The starting design is a 72-residue minibinder that lays three strands against its target, a SPRY domain-containing protein from Prymnesiophyceae. Everything said here about structures and outcomes comes from computer prediction, and none of it has been measured.

Target sequence: MGCCWSSEPADDTPAPLPPVALSSQLCATEIKLEDRTISGTGSVLGDSAILQDKGYFEVTIRKAGAFAIGVAAKDCPLEGLLTPDKAATAWTVTSTQPGLPPLQEGDVIGCAIDQADYPVQVYFYKGSSLVHQMSGIRGEVFPAVSVADGASLVANFGQADYEHMPNGFGPLIRSVSML

Starting binder sequence: MKRYLLKVKKNKDENGEEKWVYILLEIDDDGAQEAVSVENDSESKEEALEKGKKYYKENLLDGDESELEIEI

Modelled complex:
Amino acid sequence: MGCCWSSEPADDTPAPLPPVALSSQLCATEIKLEDRTISGTGSVLGDSAILQDKGYFEVTIRKAGAFAIGVAAKDCPLEGLLTPDKAATAWTVTSTQPGLPPLQEGDVIGCAIDQADYPVQVYFYKGSSLVHQMSGIRGEVFPAVSVADGASLVANFGQADYEHMPNGFGPLIRSVSML
Amino acid sequence: MKRYLLKVKKNKDENGEEKWVYILLEIDDDGAQEAVSVENDSESKEEALEKGKKYYKENLLDGDESELEIEI
Repeated sequence: MGCCWSSEPADDTPAPLPPVALSSQLCATEIKLEDRTISGTGSVLGDSAILQDKGYFEVTIRKAGAFAIGVAAKDCPLEGLLTPDKAATAWTVTSTQPGLPPLQEGDVIGCAIDQADYPVQVYFYKGSSLVHQMSGIRGEVFPAVSVADGASLVANFGQADYEHMPNGFGPLIRSVSML
Repeated sequence: MKRYLLKVKKNKDENGEEKWVYILLEIDDDGAQEAVSVENDSESKEEALEKGKKYYKENLLDGDESELEIEI
């Protein structure tokens, strides 16, 4: 604040940490980030690990194509679509995921990670409806999205109101990696 | 042997109405789970259980090469 004026009280409340955002560091070369919009080809992670007991974020499908939405380890391969595999670096739903309802432009996909107890569970929602569930997470995970073949996604880690949040979950909280 | 786990819990349907959902999970050799069928249109816990069992019997049951566990 560059001016001192007695008529406007300063807010001494500590400023909240900025919301978790898409990471320009944990981001494939051919990804284009425009605020919360992801396009191009490859994967990008959130800039903070999810360390809270019950974290939740949403991703809106802006344009159809190939995509993946979920969580991933920091050391996941970024230059491709993040699909689940036996090496267990990503826990995602994909645009062609068998057994899921069709995912269309405008759909809001919620990802809820529950690590308050073992084993860690990830739940995926289409709007308010649970549509998928996975476990097997080991170690820290980050929000993760992938796009290819013209797909575009809009991530909401808490920067805007959520469409649907499961009871007991909260928006992503920035972690401080001091350890 | 293919292993499956059937869970039922309260959730909402596509219209936001409270319903019961069954979640049918495949369990791999390391104990990790992944859903293979989820339906959230049941009016009771019992109905959801029966739908999940039916899906297993019709789509996943493989004689004595598969088994289903039900979480209470």

The binder's third strand pairs with a strand of the target, backbone to backbone: binder Gln33 bonds with target Ser135, and binder Ala35 with target Gln133. Ile23 and Leu25, on the binder's second strand, rest against the same stretch, while the backbone of binder residues 12 to 14 reaches target Ser128 and Ser129.

Each candidate is built from, and compared with, the best design so far, called the reference. Edited residues always belong to the binder, and the residues they touch to the target.

The first candidate changes lysine 7 to leucine and aspartate 13 to arginine. Lys7 grazes target Gln133, and Asp13 hydrogen-bonds through its backbone to Ser128 and Ser129. For binding to the target, the pair is predicted to be very harmful. No reliable complex emerges, so there are no new contacts to read. Removing one charge and reversing another may upset the first strand.

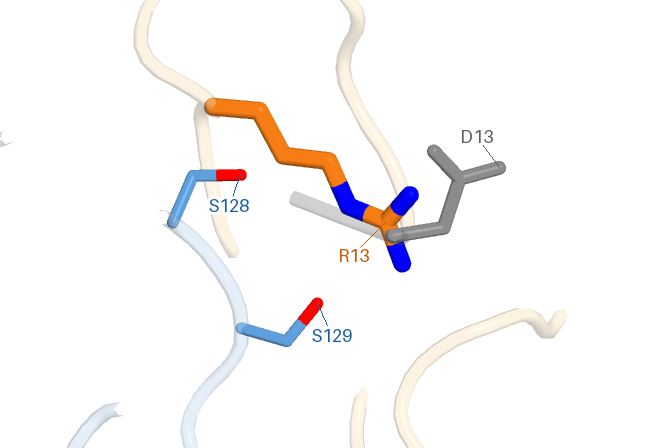
Aspartate 13 to arginine, overlaid on the reference pose by target Ser128 and Ser129, with the old side chain gray, the new one orange and target residues blue. These views use one predicted model apiece and draw its polar contacts as dashes; the description keeps to bonds found in a majority of the models.

Next come aspartate 13 to threonine and isoleucine 23 to alanine. Asp13 bonds to the two target serines, and Ile23 lies against Leu130 and Gln133. Predicted affinity after these edits stands far below that of the reference, and the binder's placement is uncertain. Alanine would shrink a hydrophobic contact, though the threonine could matter too.

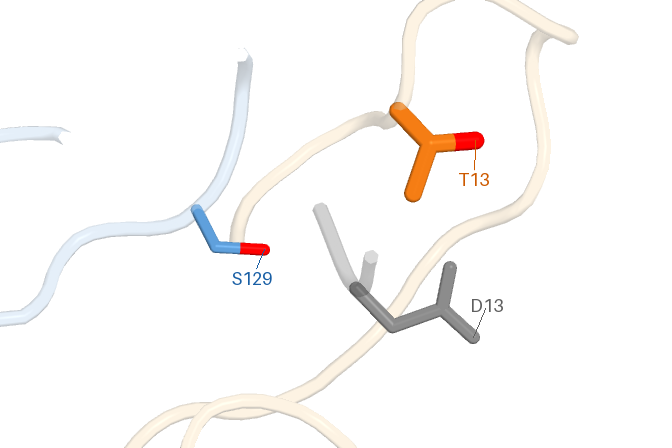
Aspartate 13 to threonine, overlaid on the reference pose by target Ser129.

Alanine 32 to arginine is paired with glutamate 34 to proline. Ala32 brushes target Ser135 and Gly136, while Glu34 hydrogen-bonds to Gln97 and leans on His132 and Met134. If these edits are applied, binding is expected to drop sharply. No dependable pose is found. Proline lacks a backbone amide hydrogen and fits strands poorly, so it may distort the pairing edge.

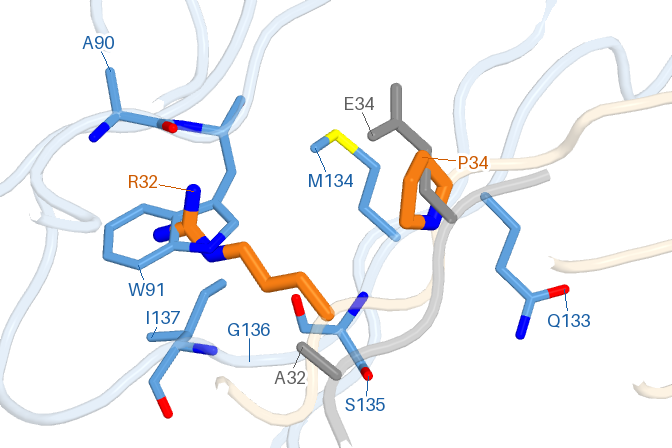
Glutamate 34 to proline and alanine 32 to arginine, overlaid on the reference pose along target Gln133 to Ile137.

Another candidate takes aspartate 13 to histidine and glutamine 33 to isoleucine. Both old residues bond through their backbones, Asp13 to target Ser128 and Ser129, and Gln33 to Ser135. The change greatly decreases the binder's predicted affinity and leaves its position unresolved. Isoleucine normally suits a strand, so the trouble may be its nonpolar side chain in polar surroundings, or the loss of Asp13.

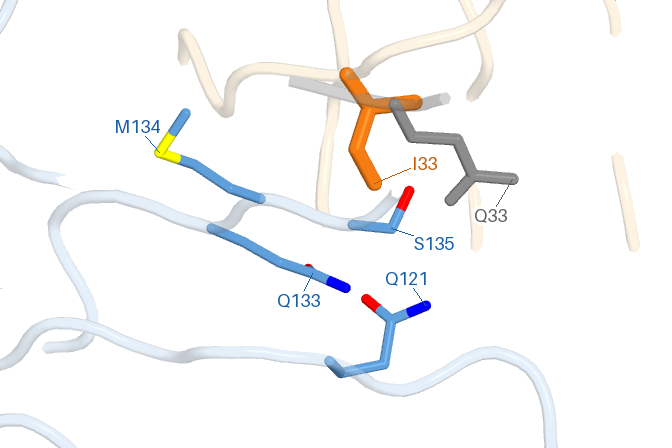
Glutamine 33 to isoleucine, near target Gln121, Gln133, Met134 and Ser135.

Lysine 9 to methionine comes with glutamate 34 to tyrosine. Lys9 only skims target Tyr123, whereas Glu34 engages Gln97, His132 and Met134. Under these edits, modelled binding is much worse, with no trustworthy arrangement of the two chains. Replacing a well-connected acid with a bulky ring seems the likelier cause.

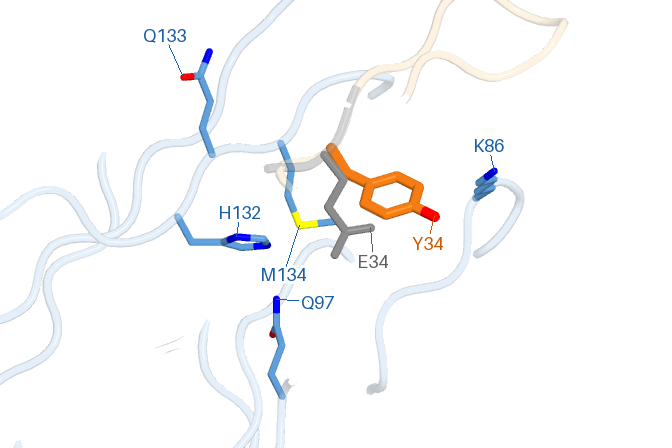
Glutamate 34 to tyrosine, among target Lys86, Gln97, His132 and Met134.

Three edits arrive together: lysine 7 to leucine, valine 21 to tyrosine and glutamate 34 to phenylalanine. Lys7 and Val21 lightly touch target Gln133 and Leu130 respectively, and Glu34 holds its bond to Gln97. The set is predicted to do serious harm to binding, and the docking is unreliable. Phenylalanine cannot supply that hydrogen bond, which is one possible explanation.

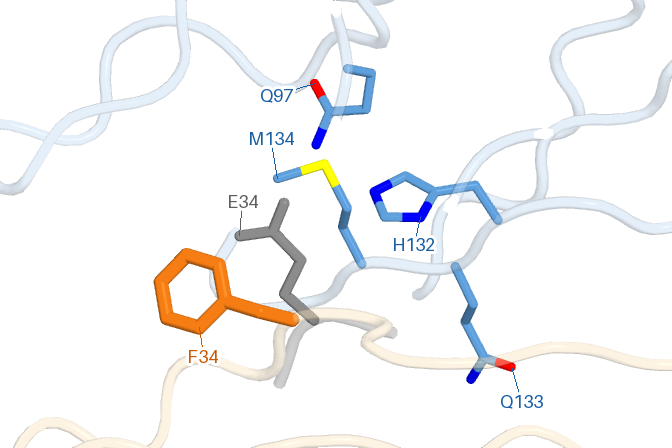
Glutamate 34 to phenylalanine, overlaid on the reference pose by target Gln97, His132 and Met134.

The next candidate combines asparagine 11 to glutamine, aspartate 13 to tyrosine and valine 38 to methionine. Asn11 sits loosely by target Tyr125 and Ser128 to Leu130, Asp13 bonds to the serines, and Val38 rests on Val131. Computed affinity stands far below the reference's, without a credible pose. All three side chains grow, so crowding is possible. Asp13 has now been replaced in four ways, but never alone, so its own importance is unsettled.

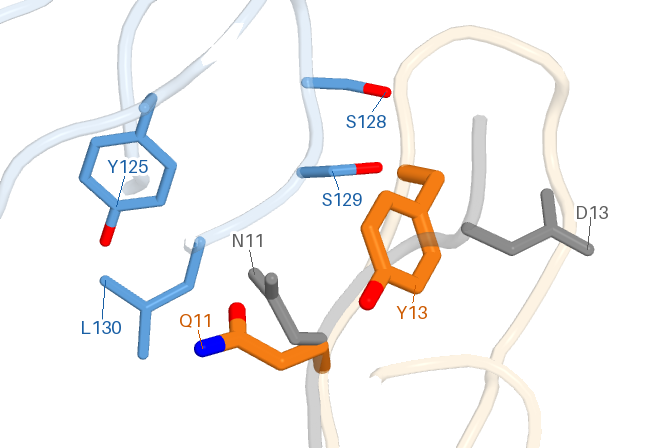
Asparagine 11 to glutamine and aspartate 13 to tyrosine, overlaid on the reference pose by target Tyr125, Ser128, Ser129 and Leu130.

Alanine 32 to tyrosine is tried with valine 36 to glutamate. The old residues make only glancing contact, Ala32 with target Ser135 and Gly136, and Val36 with Gly99. With these edits applied, binding is expected to fall steeply, and the complex is poorly defined. Such faint contacts do not explain the loss, although trading valine for a charged residue could weaken the strand itself.

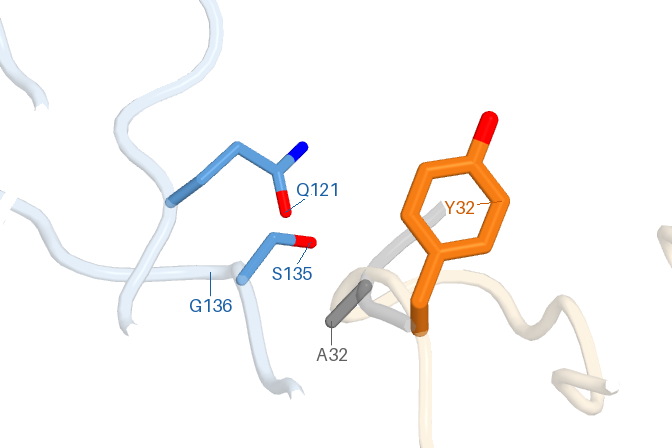
Alanine 32 to tyrosine, overlaid on the reference pose by target Gln121, Ser135 and Gly136.

Now the edits are lysine 12 to histidine, alanine 32 to asparagine and alanine 35 to leucine. Lys12 lies on target Ser128 and bonds through its backbone to Ser129, Ala32 skirts Ser135 and Gly136, and Ala35 nestles against His132 and Gln133. Together they greatly lower predicted affinity, and no firm pose results. Leucine may be too large for a spot where the two backbones meet.

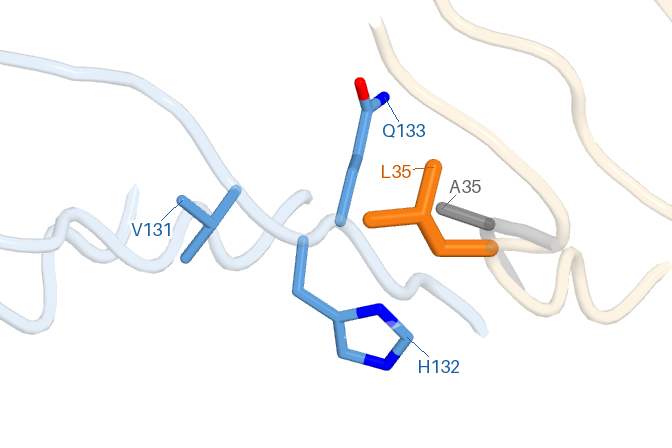
Alanine 35 to leucine, overlaid on the reference pose by target Val131, His132 and Gln133.

Lysine 7 to arginine is joined by leucine 25 to serine. Both old residues face target Gln133, Lys7 at a graze and Leu25 in direct contact. Under these edits, predicted binding is better, and this candidate becomes the reference. Ser25 hydrogen-bonds to Gln133, and Arg7 lightly touches Gln121, Tyr123 and Gln133. Binder Gln33 also gains a bond to Gln133 and closer contact with Ser135, and binder Val38 reaches Leu130, although the backbone bonds from binder Lys12 and Glu14 to Ser129 disappear. The amide of Gln133 plausibly prefers polar partners to a leucine, but arginine may share the credit.

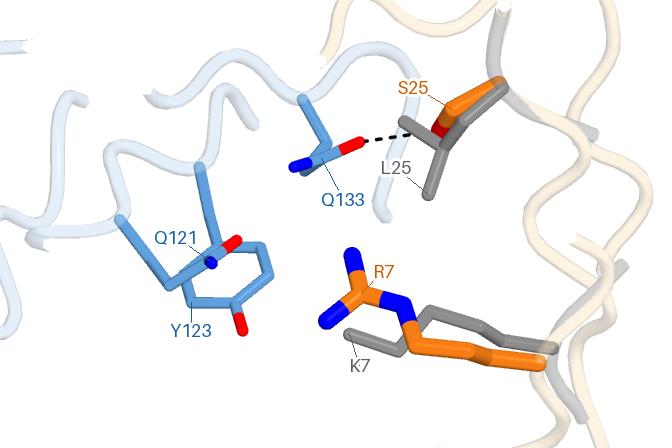
Lysine 7 to arginine and leucine 25 to serine, facing target Gln121, Tyr123 and Gln133.

The following candidate changes alanine 35 to serine and glycine 63 to aspartate. Ala35 contacts target His132 and pairs with Gln133, while Gly63 sits in a loop with no lasting target contact. For binding, the pair is predicted to be beneficial, and both edits pass into the new reference. Ser35 keeps the strand pairing and adds hydrogen bonds to His132 and the backbone of Gln133. Binder Glu34 now bonds to His132 as well. Asp63 stays clear of the target, so the likelier source of the gain is serine, which brings a hydroxyl with little added bulk.

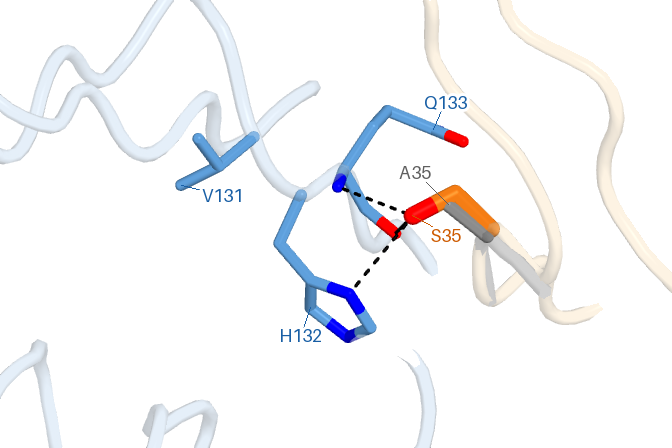
Alanine 35 to serine, beside target Val131, His132 and Gln133.

Isoleucine 23 to phenylalanine comes with serine 25 to glutamine. Ile23 covers target Leu130 and Gln133, and Ser25 bonds to Gln133. Predicted affinity afterwards stands far below that of the reference, and the pose can no longer be trusted. Glutamine can also form hydrogen bonds, so two larger neighbours may simply overfill the space.

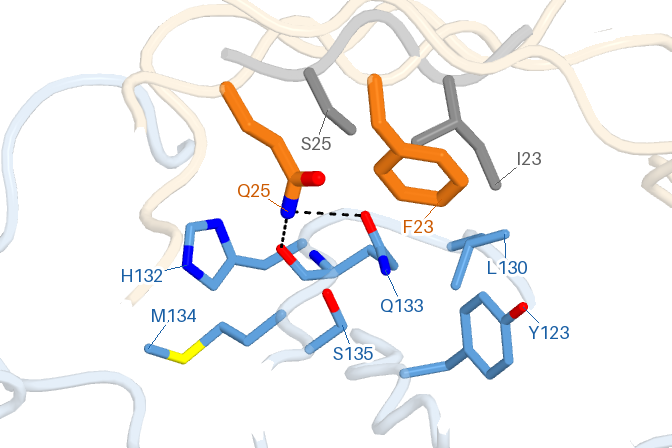
Isoleucine 23 to phenylalanine and serine 25 to glutamine, near target Tyr123, Leu130 and Gln133.

Next are glutamine 33 to asparagine and glutamate 34 to tyrosine. Gln33 bonds to target Gln133 and Ser135, and Glu34 bonds to His132 while resting on it and Met134. If these edits are applied, binding is expected to go down substantially. Asn33 keeps the hydrogen bonds but loses its snug fit against Ser135, and Tyr34 retains only Met134. Contacts with Ser128 also shift, from binder Glu14 to Lys12 and Asp13. Losing His132 probably matters, and it fits the poor showing of every candidate that replaces Glu34.

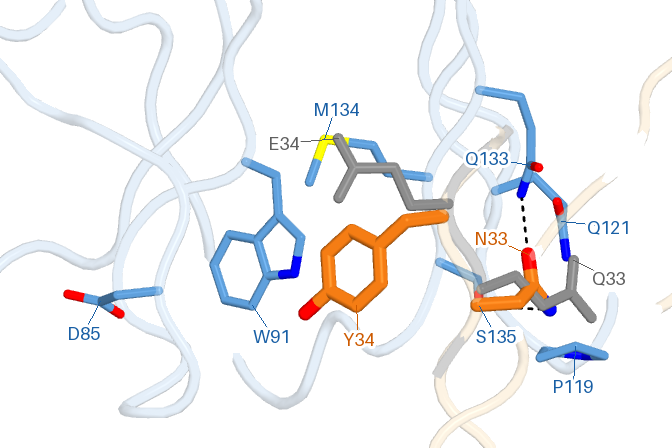
Glutamine 33 to asparagine and glutamate 34 to tyrosine, near target Gln133, Met134 and Ser135.

Another candidate combines arginine 7 to phenylalanine, glutamine 33 to asparagine and serine 35 to histidine. Arg7 brushes target Gln121, Tyr123 and Gln133, Gln33 bonds to Gln133 and Ser135, and Ser35 bonds to His132 and Gln133. The change sharply decreases computed affinity, and the binder finds no convincing seat. Histidine is polar but large, which again suggests limited room at position 35.

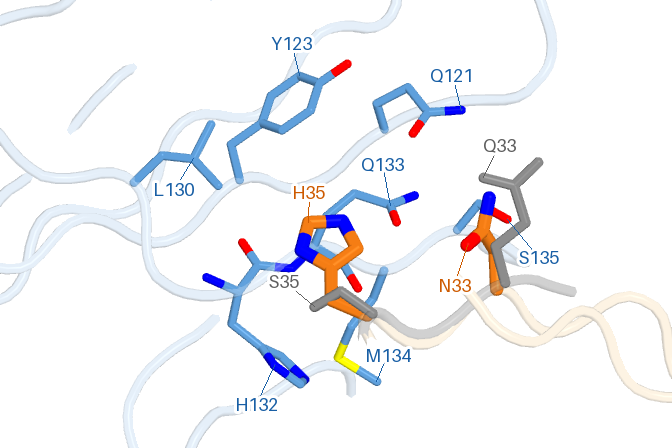
Serine 35 to histidine and glutamine 33 to asparagine, overlaid on the reference pose along target His132 to Ser135.

Serine 35 to leucine is paired with asparagine 40 to phenylalanine. Ser35 bonds to target His132 and Gln133, while Asn40 lies against Ser129 and Leu130 and bonds to the Leu130 backbone. Under these edits, predicted binding is far worse and the placement doubtful. Both new side chains are bulkier and cannot form hydrogen bonds, so either could be responsible.

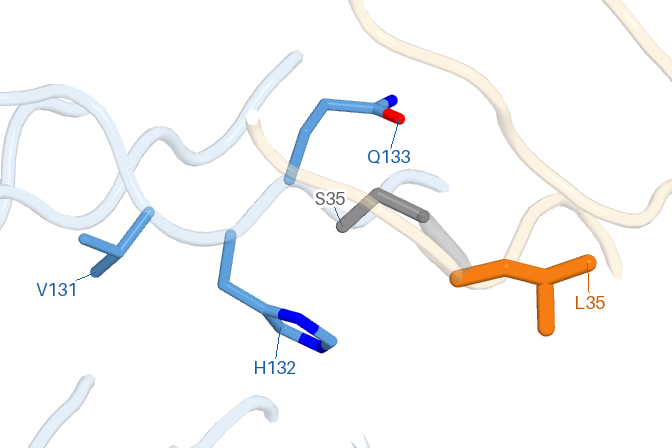
Serine 35 to leucine, overlaid on the reference pose by target Val131, His132 and Gln133.

Glutamine 33 to glutamate comes with serine 35 to alanine. Gln33 and Ser35 both bond to target Gln133, and also to Ser135 and His132 respectively. For binding, this pair is predicted to be very harmful. The backbone pairing survives, but Glu33 bonds to Ser135 without holding Gln133, and Ala35 lacks the hydroxyl's bonds. Binder Glu34 loses its bond to His132, and binder Lys9 its contact with Tyr123. Neither edit adds bulk, so the thinner hydrogen-bond network is the probable cause.

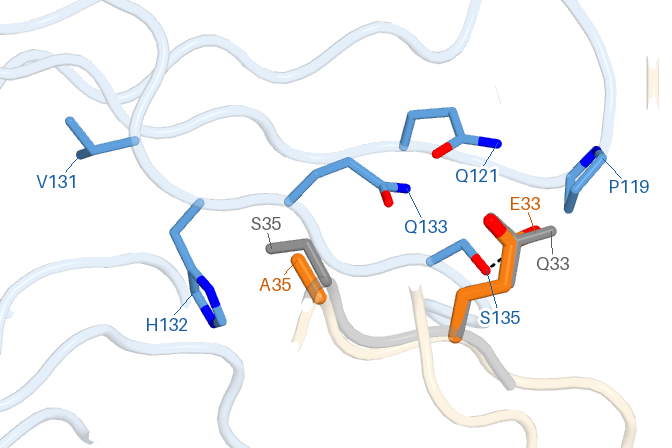
Glutamine 33 to glutamate and serine 35 to alanine, near target His132, Gln133 and Ser135.

Then come glutamate 14 to tryptophan and asparagine 40 to leucine. Glu14 bonds through its backbone to target Ser128, and Asn40 through its side chain to the Leu130 backbone. Modelled affinity after these edits stands far below the reference's. Trp14 now lies against Glu163 and His164 instead, while Leu40 still touches Ser129 and Leu130 but makes no hydrogen bond. The new hydrophobic contact apparently fails to replace two polar anchors.

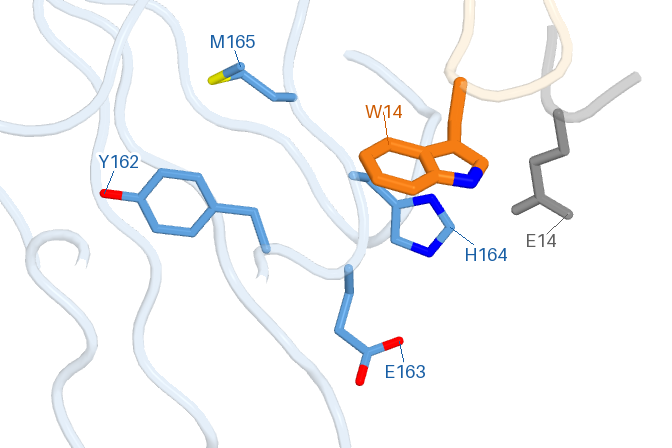
Glutamate 14 to tryptophan, with the old binder overlaid on the new pose, by target Tyr162 to Met165.

The next candidate changes lysine 9 to methionine, glutamate 14 to glutamine and alanine 32 to threonine. Lys9 rests on target Tyr123, Glu14 bonds through its backbone to Ser128, and Ala32 grazes Ser135 and Gly136. With these edits applied, binding is expected to go up, and all three enter the reference. Met9 and Gln14 keep their predecessors' contacts, and Thr32 settles against Gly136. Threonine favors strands and is smaller than the arginine and tyrosine tried there, while methionine offers Tyr123 an uncharged partner, so the gain may be shared. Methionine's acceptance here also points toward Tyr34 as the problem in their earlier pairing.

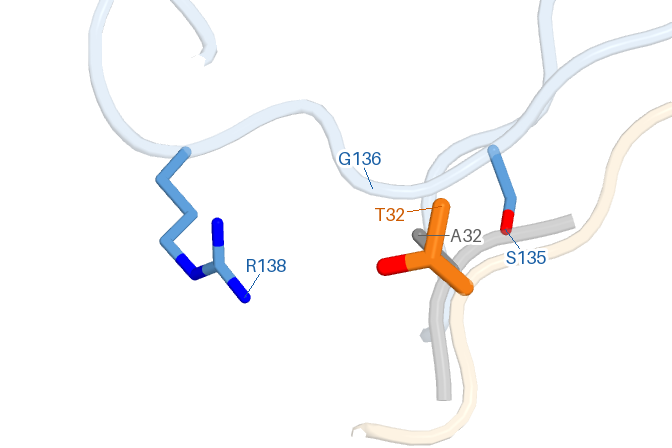
Alanine 32 to threonine, by target Ser135, Gly136 and Arg138.

That candidate is the best overall, with far better predicted binding than the start and a confidently modelled interface. It carries Arg7, Met9, Gln14, Ser25, Thr32, Ser35 and Asp63.

Final binder sequence: MKRYLLRVMKNKDQNGEEKWVYILSEIDDDGTQESVSVENDSESKEEALEKGKKYYKENLLDDDESELEIEI

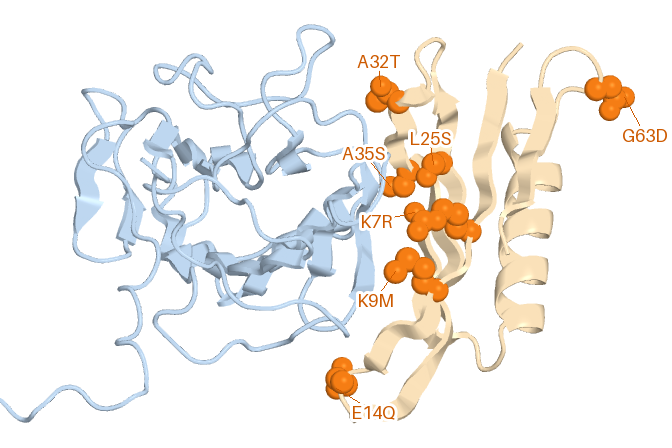
The whole final complex, with the target pale blue, the binder pale orange and side chains that differ from the start as orange spheres.

The predictions favor a binder that pairs its backbone with target Gln133 and Ser135 through positions 35 and 33, then surrounds that pairing with well-fitted polar side chains. Ser25, Gln33 and Ser35 serve target Gln133, while Glu34 and Ser35 hydrogen-bond to target His132. Further along, binder Asn40 holds the backbone of Leu130, and binder Asn11 and Gln14 anchor at Ser128. Medium-sized hydrophobic residues suit the flanks: binder Ile23 on Tyr123 and Leu130, Val38 on Leu130 and Val131, and Met9 on Tyr123, to which Arg7 also hydrogen-bonds. A compact threonine at position 32 fits against target Gly136.

The predictions weigh against rings or proline at position 34, bulk at 35, enlarging 23 and 25 together, and giving up the side-chain hydrogen bonds at 33, 35 and 40. Asp13 is also safest kept, though its role is unclear. Because every candidate combines edits, these preferences are inferences from the pattern as a whole.